Client: The target is a putative molybdenum carrier protein from a Maridesulfovibrio species: MTIISGGQTGVDRGALDAAIEQGIPHRGWCPKGRKAEDGIIPARYNMYETTGWQYWIRTEKNVLDSDGTLVFPGKNKSKGTSLTIRLARKHGKPLAVVSLNSPDAAETVRAWIAANNIRTLNVAGPRESGEPGISLKTRELLGSLFTIRQVRKQHFQAATSGG

The starting binder is this nanobody: QVQLVESGGGLVQAGGSLRLSCAASGSTFSSLAVGWYRQAPGKQRDFLAVIVSEDRTNYADSVKGRFTISRDNAKNTAYLQMNSLKVEDTAVYYCAAFKNMYNVEAYWGQGTQVTVSS

Computed backbone of the complex, before any changes:
Amino acid sequence: MTIISGGQTGVDRGALDAAIEQGIPHRGWCPKGRKAEDGIIPARYNMYETTGWQYWIRTEKNVLDSDGTLVFPGKNKSKGTSLTIRLARKHGKPLAVVSLNSPDAAETVRAWIAANNIRTLNVAGPRESGEPGISLKTRELLGSLFTIRQVRKQHFQAATSGG
Amino acid sequence: QVQLVESGGGLVQAGGSLRLSCAASGSTFSSLAVGWYRQAPGKQRDFLAVIVSEDRTNYADSVKGRFTISRDNAKNTAYLQMNSLKVEDTAVYYCAAFKNMYNVEAYWGQGTQVTVSS
């Protein structure tokens, strides 16, 4: 499993952080200058820059470079999230839109990943400013998917690296 | 609202066969993607097979060639034919349905126990 995102705050960053914490490969396209709403994307994220600073360019590249796209929507409409959905549909890529608030979100995502044989997963959703707290929720949900080392259900510390 | 009921589980000897059924209600069955999963004690729920349409199926490598997923839209039912069963196939078997692949809501059945004895 490899995690791809655009490196933006919110869902993008939460997905990359989950991957890093769990020792899972990550990458993704970001705008020229490693641009995000909180400034320059930190070097710990393995990002490749597109030739332009426009977010849509890297969004399309990330859709195309993945086996499928997982969207975690927020309460508010997001232009970037809507664009990701349109691009996944345009290119015929597997697409799932899953609410982080669904009690079965983790199992739904796992089931969808397996059903579509996804090995490289593009993750998208709102920026942190558009949906405060969504980065942490994304990080926690995806962290729970990648915690396969224990055969018993344990308290949920995998997203915090065992705390 | 989609409701799923699994049936056909039970005790079977290694090398035997079993057919599981997943009956759906509360929605148009032909629009659903249906998958089969299993969970052994202390393990995560594992993917086995999915059927999106008559011509679109996918299988986990561990069951390819032994398990066959199918559907009968007139009966609102999906099936998992399991052949050449092994002791390691012992698990609770679940069906899942995905009503809208873009707004994915997974609906799960209650599960049916399959026990393979040596």

How does it sit?

Consultant: Every structure and outcome here comes from computation rather than measurement. Numbering runs sequentially along each chain, without an antibody scheme.

The binder's CDR3 lies along a target strand: V104 touches A96 and pairs its backbone with V97, while Y102 leans on R89 and L95. The binder's Y37, F47, V50, F98, A106 and W108 cover a target helix around T108, A111, A114 and A115. Its N58 hydrogen-bonds to the A115 backbone, and its Q44 to R110.

Client: Take the binder mutation N58→Y, in CDR2. Is predicted binding stronger or weaker?

Consultant: Weaker. Asparagine bonds to the backbone of target A115, whereas the tyrosine candidate has no reliable pose. A bulky ring may be a poor substitute for that compact amide. The starting design remains the incumbent, the best so far.

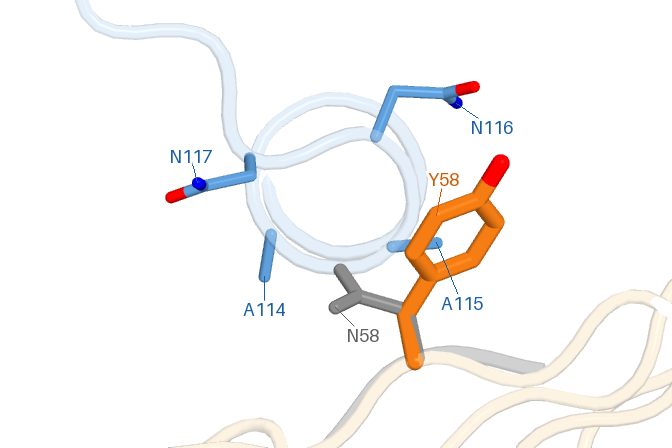
N58→Y laid onto the earlier pose near target A114, A115, N116 and N117, with the old side chain gray, the new one orange and target residues blue. Each close-up shows one of several predicted models, with close polar atoms joined by dashes; the text follows the consensus of the predictions, so the two can differ.

Client: Does V104→A, in CDR3, improve predicted affinity?

Consultant: No, it holds about steady, and the incumbent stays. Valine touches target A96 and pairs with V97. Alanine could keep a backbone bond, but its pose is too uncertain to tell.

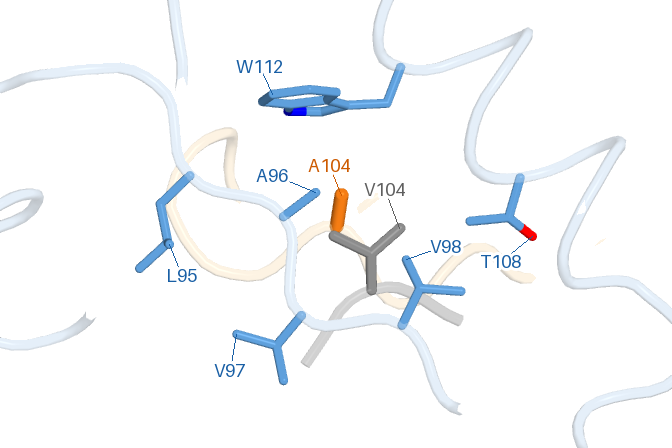
V104→A beside target L95 to V98, T108 and W112.

Client: Does M101→T, also in CDR3, compromise recognition?

Consultant: No, predicted recognition improves greatly. Methionine only grazes target L95, A96 and N116, while threonine hydrogen-bonds to the L95 backbone. The pose shifts: binder F98 reaches A115, and binder N100 bonds to W112 and N116. A short polar side chain plausibly helps the loop settle against the strand. This becomes the incumbent.

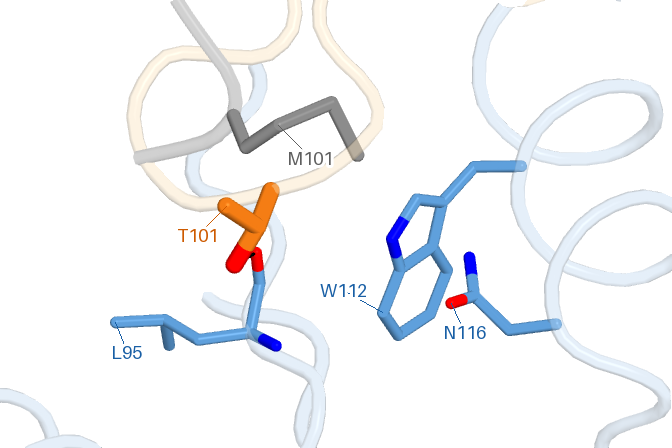
M101→T with target L95, W112 and N116.

Client: Is Y102→E with N103→Y predicted to bind more strongly or more weakly?

Consultant: More weakly. In CDR3, glutamate forms a salt bridge with target R89 but gives up tyrosine's contact with I85 and backbone bond to L95. Y103 rests on V97, which asparagine hardly reaches. Binder V104 loses its pairing with V97, and N100 its bond to W112. This candidate cannot separate the two mutations, and neither is kept.

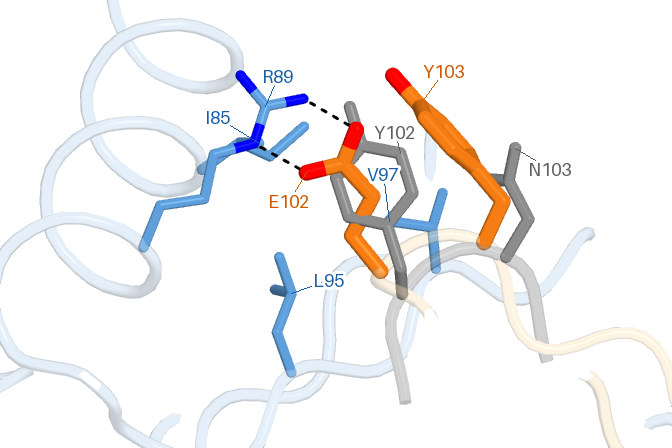
Y102→E and N103→Y with target I85, R89, L95 and V97.

Client: Does V104→P raise the expected affinity?

Consultant: No, it drops sharply, and the incumbent stands. Valine now nestles against target A96, T108 and W112 while pairing with V97; proline yields no trustworthy pose. It lacks a backbone NH and restricts the chain, which may disturb this version of the loop.

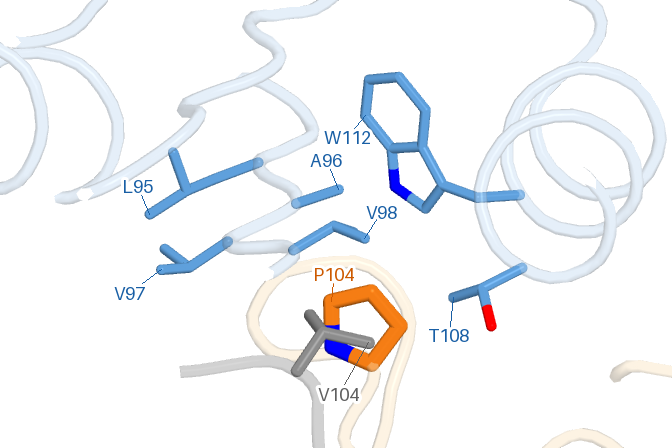
V104→P beside target L95 to V98, T108 and W112.

Client: Does N58→D harm recognition?

Consultant: Yes, severely in the prediction, so it is dropped. Binder N58 only skims target A114 and N117 in the incumbent, and aspartate leaves the pose unresolved. Aspartate adds charge and cannot donate a hydrogen bond to a backbone carbonyl, but such faint contacts hardly explain so large a loss.

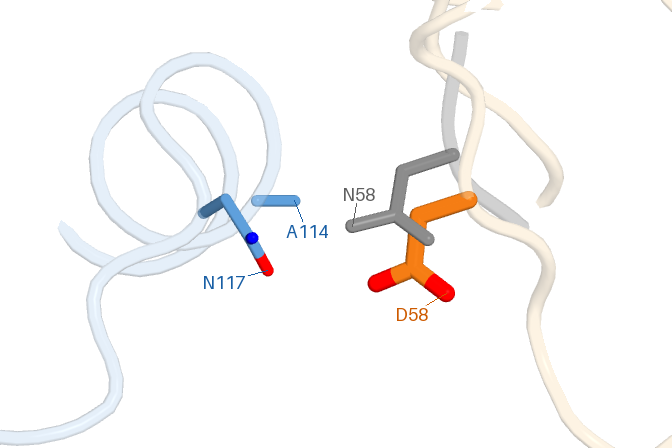
N58→D near target A114 and N117.

Client: For V50→W with T101→W, is modelled binding stronger or weaker?

Consultant: Much weaker, so neither is kept. V50 in CDR2 sits against target A115, and T101 bonds to the L95 backbone. With both tryptophans, no dependable pose emerges. Crowding is plausible, but either could be responsible.

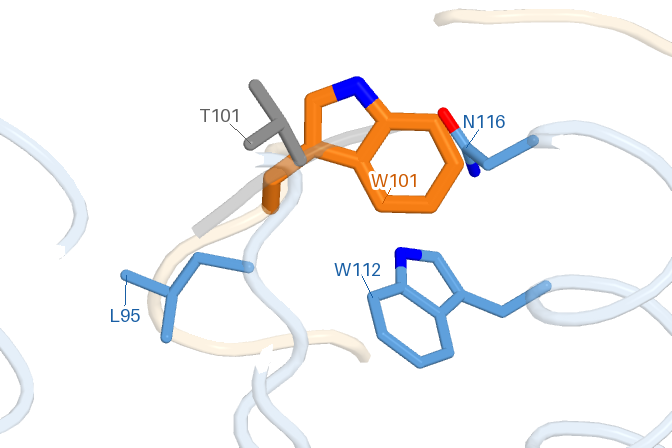
T101→W with target L95, W112 and N116.

Client: Does affinity benefit from V52→T, in CDR2?

Consultant: No, predicted affinity falls. Valine touches target A115, while the similarly sized but polar threonine finds no lasting contact. The pose shifts, with binder F47 replacing F98 on A115 and binder N100 losing its bonds to W112 and N116. Alanine's methyl group probably favors a nonpolar partner. Valine stays.

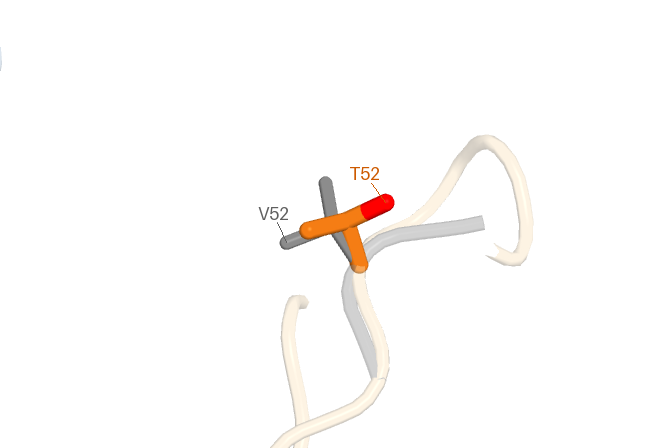
V52→T with the old binder laid onto the new pose and no target residue close enough to draw.

Client: Do R56→K and V104→I together compromise recognition?

Consultant: Yes, it is predicted to suffer. In CDR2, arginine brushes target A115 and N116, but lysine makes no consistent contact. Isoleucine retains A96, W112 and the V97 pairing but loses T108. Binder Q44 gains a bond to R110, yet F47 again replaces F98 and the N100 bonds go. Neither mutation can be singled out, and both are dropped.

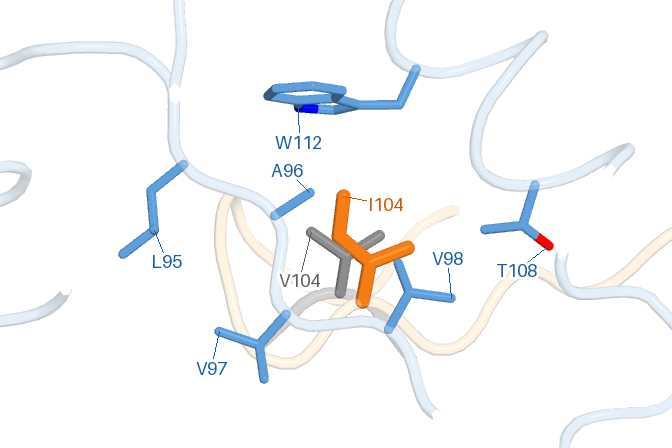
V104→I beside target L95 to V98, T108 and W112.

Client: Stronger or weaker predicted binding for A33→L with V52→I?

Consultant: Weaker. In CDR1, leucine just reaches target A115 and N116, where alanine has no stable contact. Isoleucine loses valine's hold on A115, and the same F47, F98 and N100 changes follow. The extra bulk at either site may nudge the binder aside. The incumbent is unchanged.

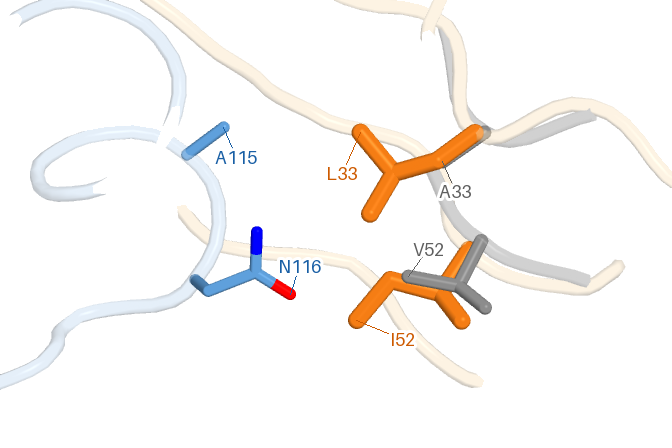
A33→L and V52→I near target A115 and N116, with the old binder laid onto the new pose.

Client: Does R56→Y improve affinity?

Consultant: No, computed affinity falls steeply, and it is discarded. Arginine lightly touches target A115 and N116, while the tyrosine candidate has no convincing pose. Those light contacts do not account for the drop.

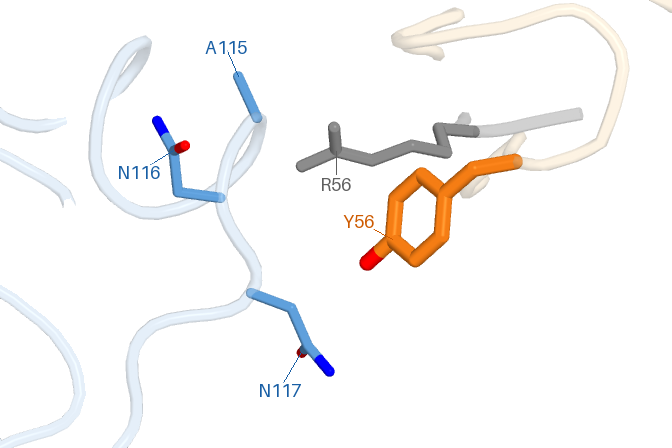
R56→Y near target A115, N116 and N117.

Client: Does R56→E impair recognition?

Consultant: Yes, predicted recognition is badly impaired, again without a reliable pose. Glutamate reverses the charge beside target A115 and N116, but neutral tyrosine also fares poorly, so repulsion alone seems insufficient. Arginine's reach and hydrogen-bond donors may matter, and it stays.

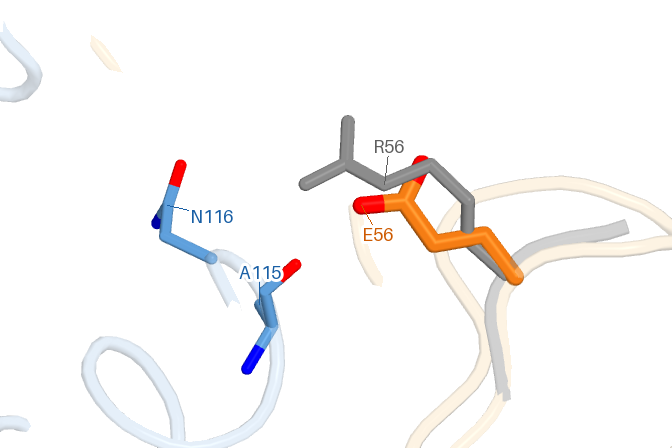
R56→E laid onto the earlier pose near target A115 and N116.

Client: With N103→Y alone, is expected binding stronger or weaker?

Consultant: Weaker, so asparagine stays. Tyrosine turns a glancing touch on target V97 into real contact, but the pose shifts, binder F47 replaces F98 on A115, and binder N100 loses its bonds to W112 and N116. The local gain apparently costs more elsewhere.

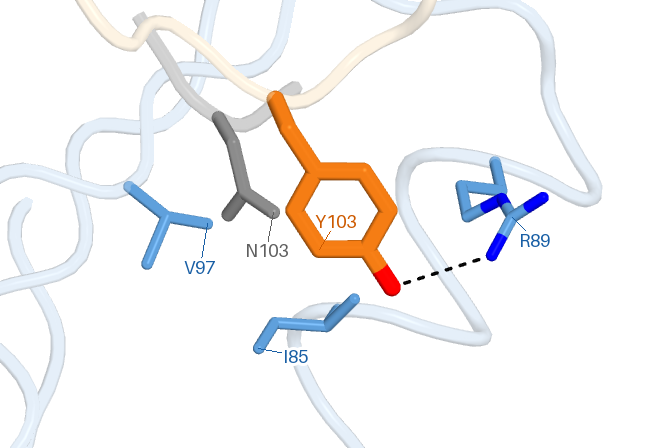
N103→Y with target I85, R89 and V97.

Client: Does Y102→E with V104→P improve affinity?

Consultant: Yes, predicted affinity rises greatly, making this the incumbent. E102 trades I85 and the L95 backbone bond for a salt bridge with target R89, while still touching L95 and pairing with V97. P104 gives up valine's V97 pairing and W112 contact, and lies against A96, V98 and T108. In the framework, binder Y37 gains a bond to the E107 backbone and F47 meets A111, although F98 leaves A115 and N100 loses W112.

Proline alone fares very badly, and glutamate is never tried alone, so the credit belongs to the pair. Perhaps the salt bridge anchors a loop shape that proline can then stiffen.

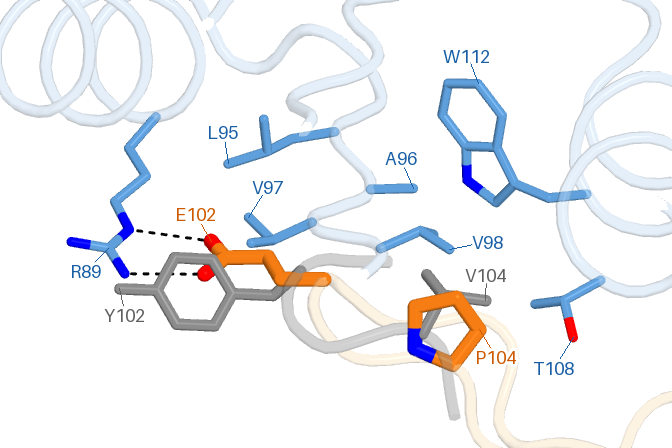
Y102→E and V104→P with target R89, L95 to V98, T108 and W112.

Client: Does A106→L, in CDR3, compromise recognition?

Consultant: No, predicted recognition improves, and this becomes the incumbent. Alanine scarcely reaches target T108, whereas leucine presses against both E107 and T108, probably filling space along the helix. Binder F98 regains A115, though F47 leaves A111 and P104 leaves V98.

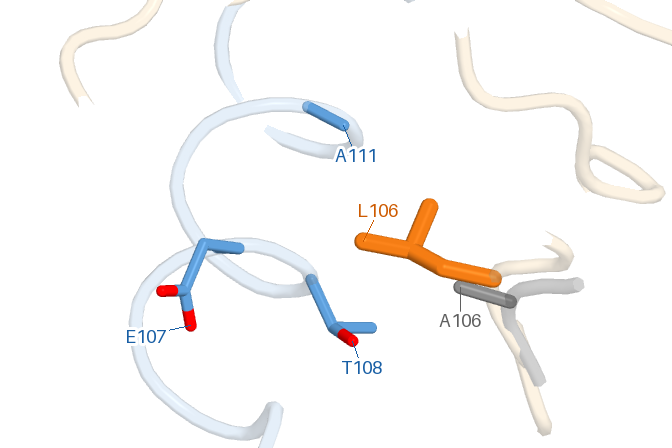
A106→L with target E107, T108 and A111.

Client: Is N58→V predicted to give stronger or weaker binding?

Consultant: Weaker. Asparagine now touches target A114 and bonds to its backbone, which valine's side chain cannot do. The pose shifts and binder R56 takes up a bond there, but Y37 loses its E107 bond, and F47 and V50 leave A114. As with tyrosine and aspartate, the amide seems hard to replace, so it stays.

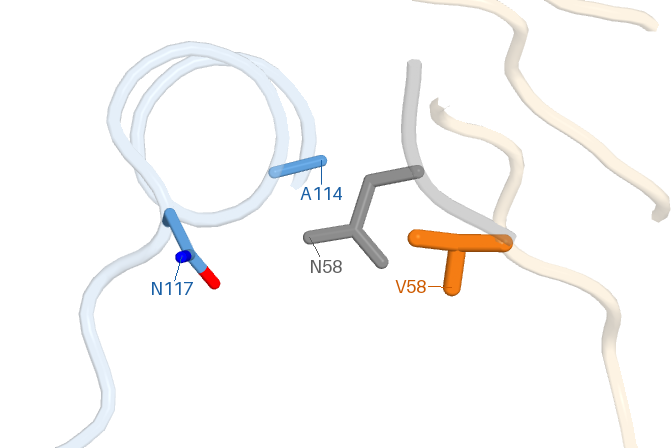
N58→V near target A114 and N117.

Client: Does T57→A, in CDR2, increase affinity?

Consultant: No, predicted affinity is essentially level. Neither side chain has a persistent target contact, which fits the lack of change. The incumbent stays.

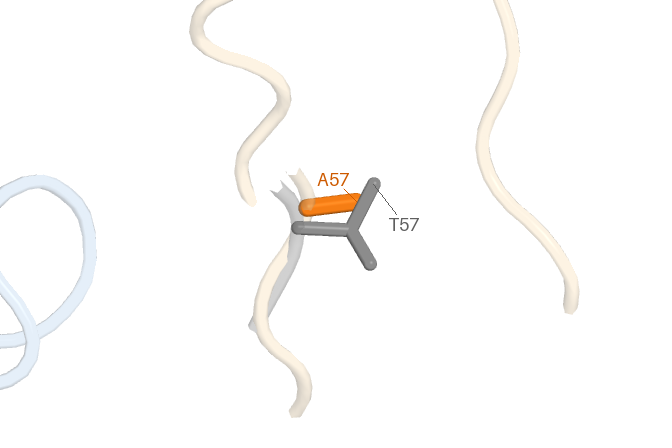
T57→A with no target residue close enough to draw.

Client: Which design comes out best overall?

Consultant: The one carrying M101→T, Y102→E, V104→P and A106→L. It is predicted to bind far better than the start, with a confidently modelled interface: QVQLVESGGGLVQAGGSLRLSCAASGSTFSSLAVGWYRQAPGKQRDFLAVIVSEDRTNYADSVKGRFTISRDNAKNTAYLQMNSLKVEDTAVYYCAAFKNTENPELYWGQGTQVTVSS

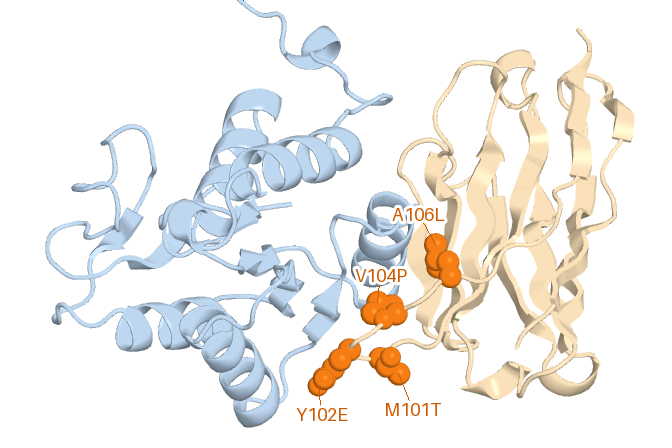
The final complex, with the target pale blue, the binder pale orange and side chains that differ from the start as orange spheres.

Client: What does this target want from a binder?

Consultant: The predictions favor a CDR3 fitted along the target's L95 to V97 strand. Binder E102 supplies backbone pairing with V97 and an acid for R89, in combination with a compact P104 against A96 and T108. Small, polar threonine is favored over methionine at 101, though its L95 bond is not evident in the final model.

On the helix, they favor nonpolar side chains: binder L106 over E107 and T108, and F47, V50, V52 and F98 around the alanines A111, A114 and A115. Hydrogen bonds secure this patch, from binder Y37, N58 and R56 to the backbones of E107, A114 and A115 respectively, from N100 to N116, and from W108 to target D104.

They disfavor replacing binder N58 or R56, threonine at 52, tyrosine at 103, proline at 104 without E102, and the bulkier pairs tried at 50 and 101 or 33 and 52. A new contact is favored only when the rest of the interface accommodates it.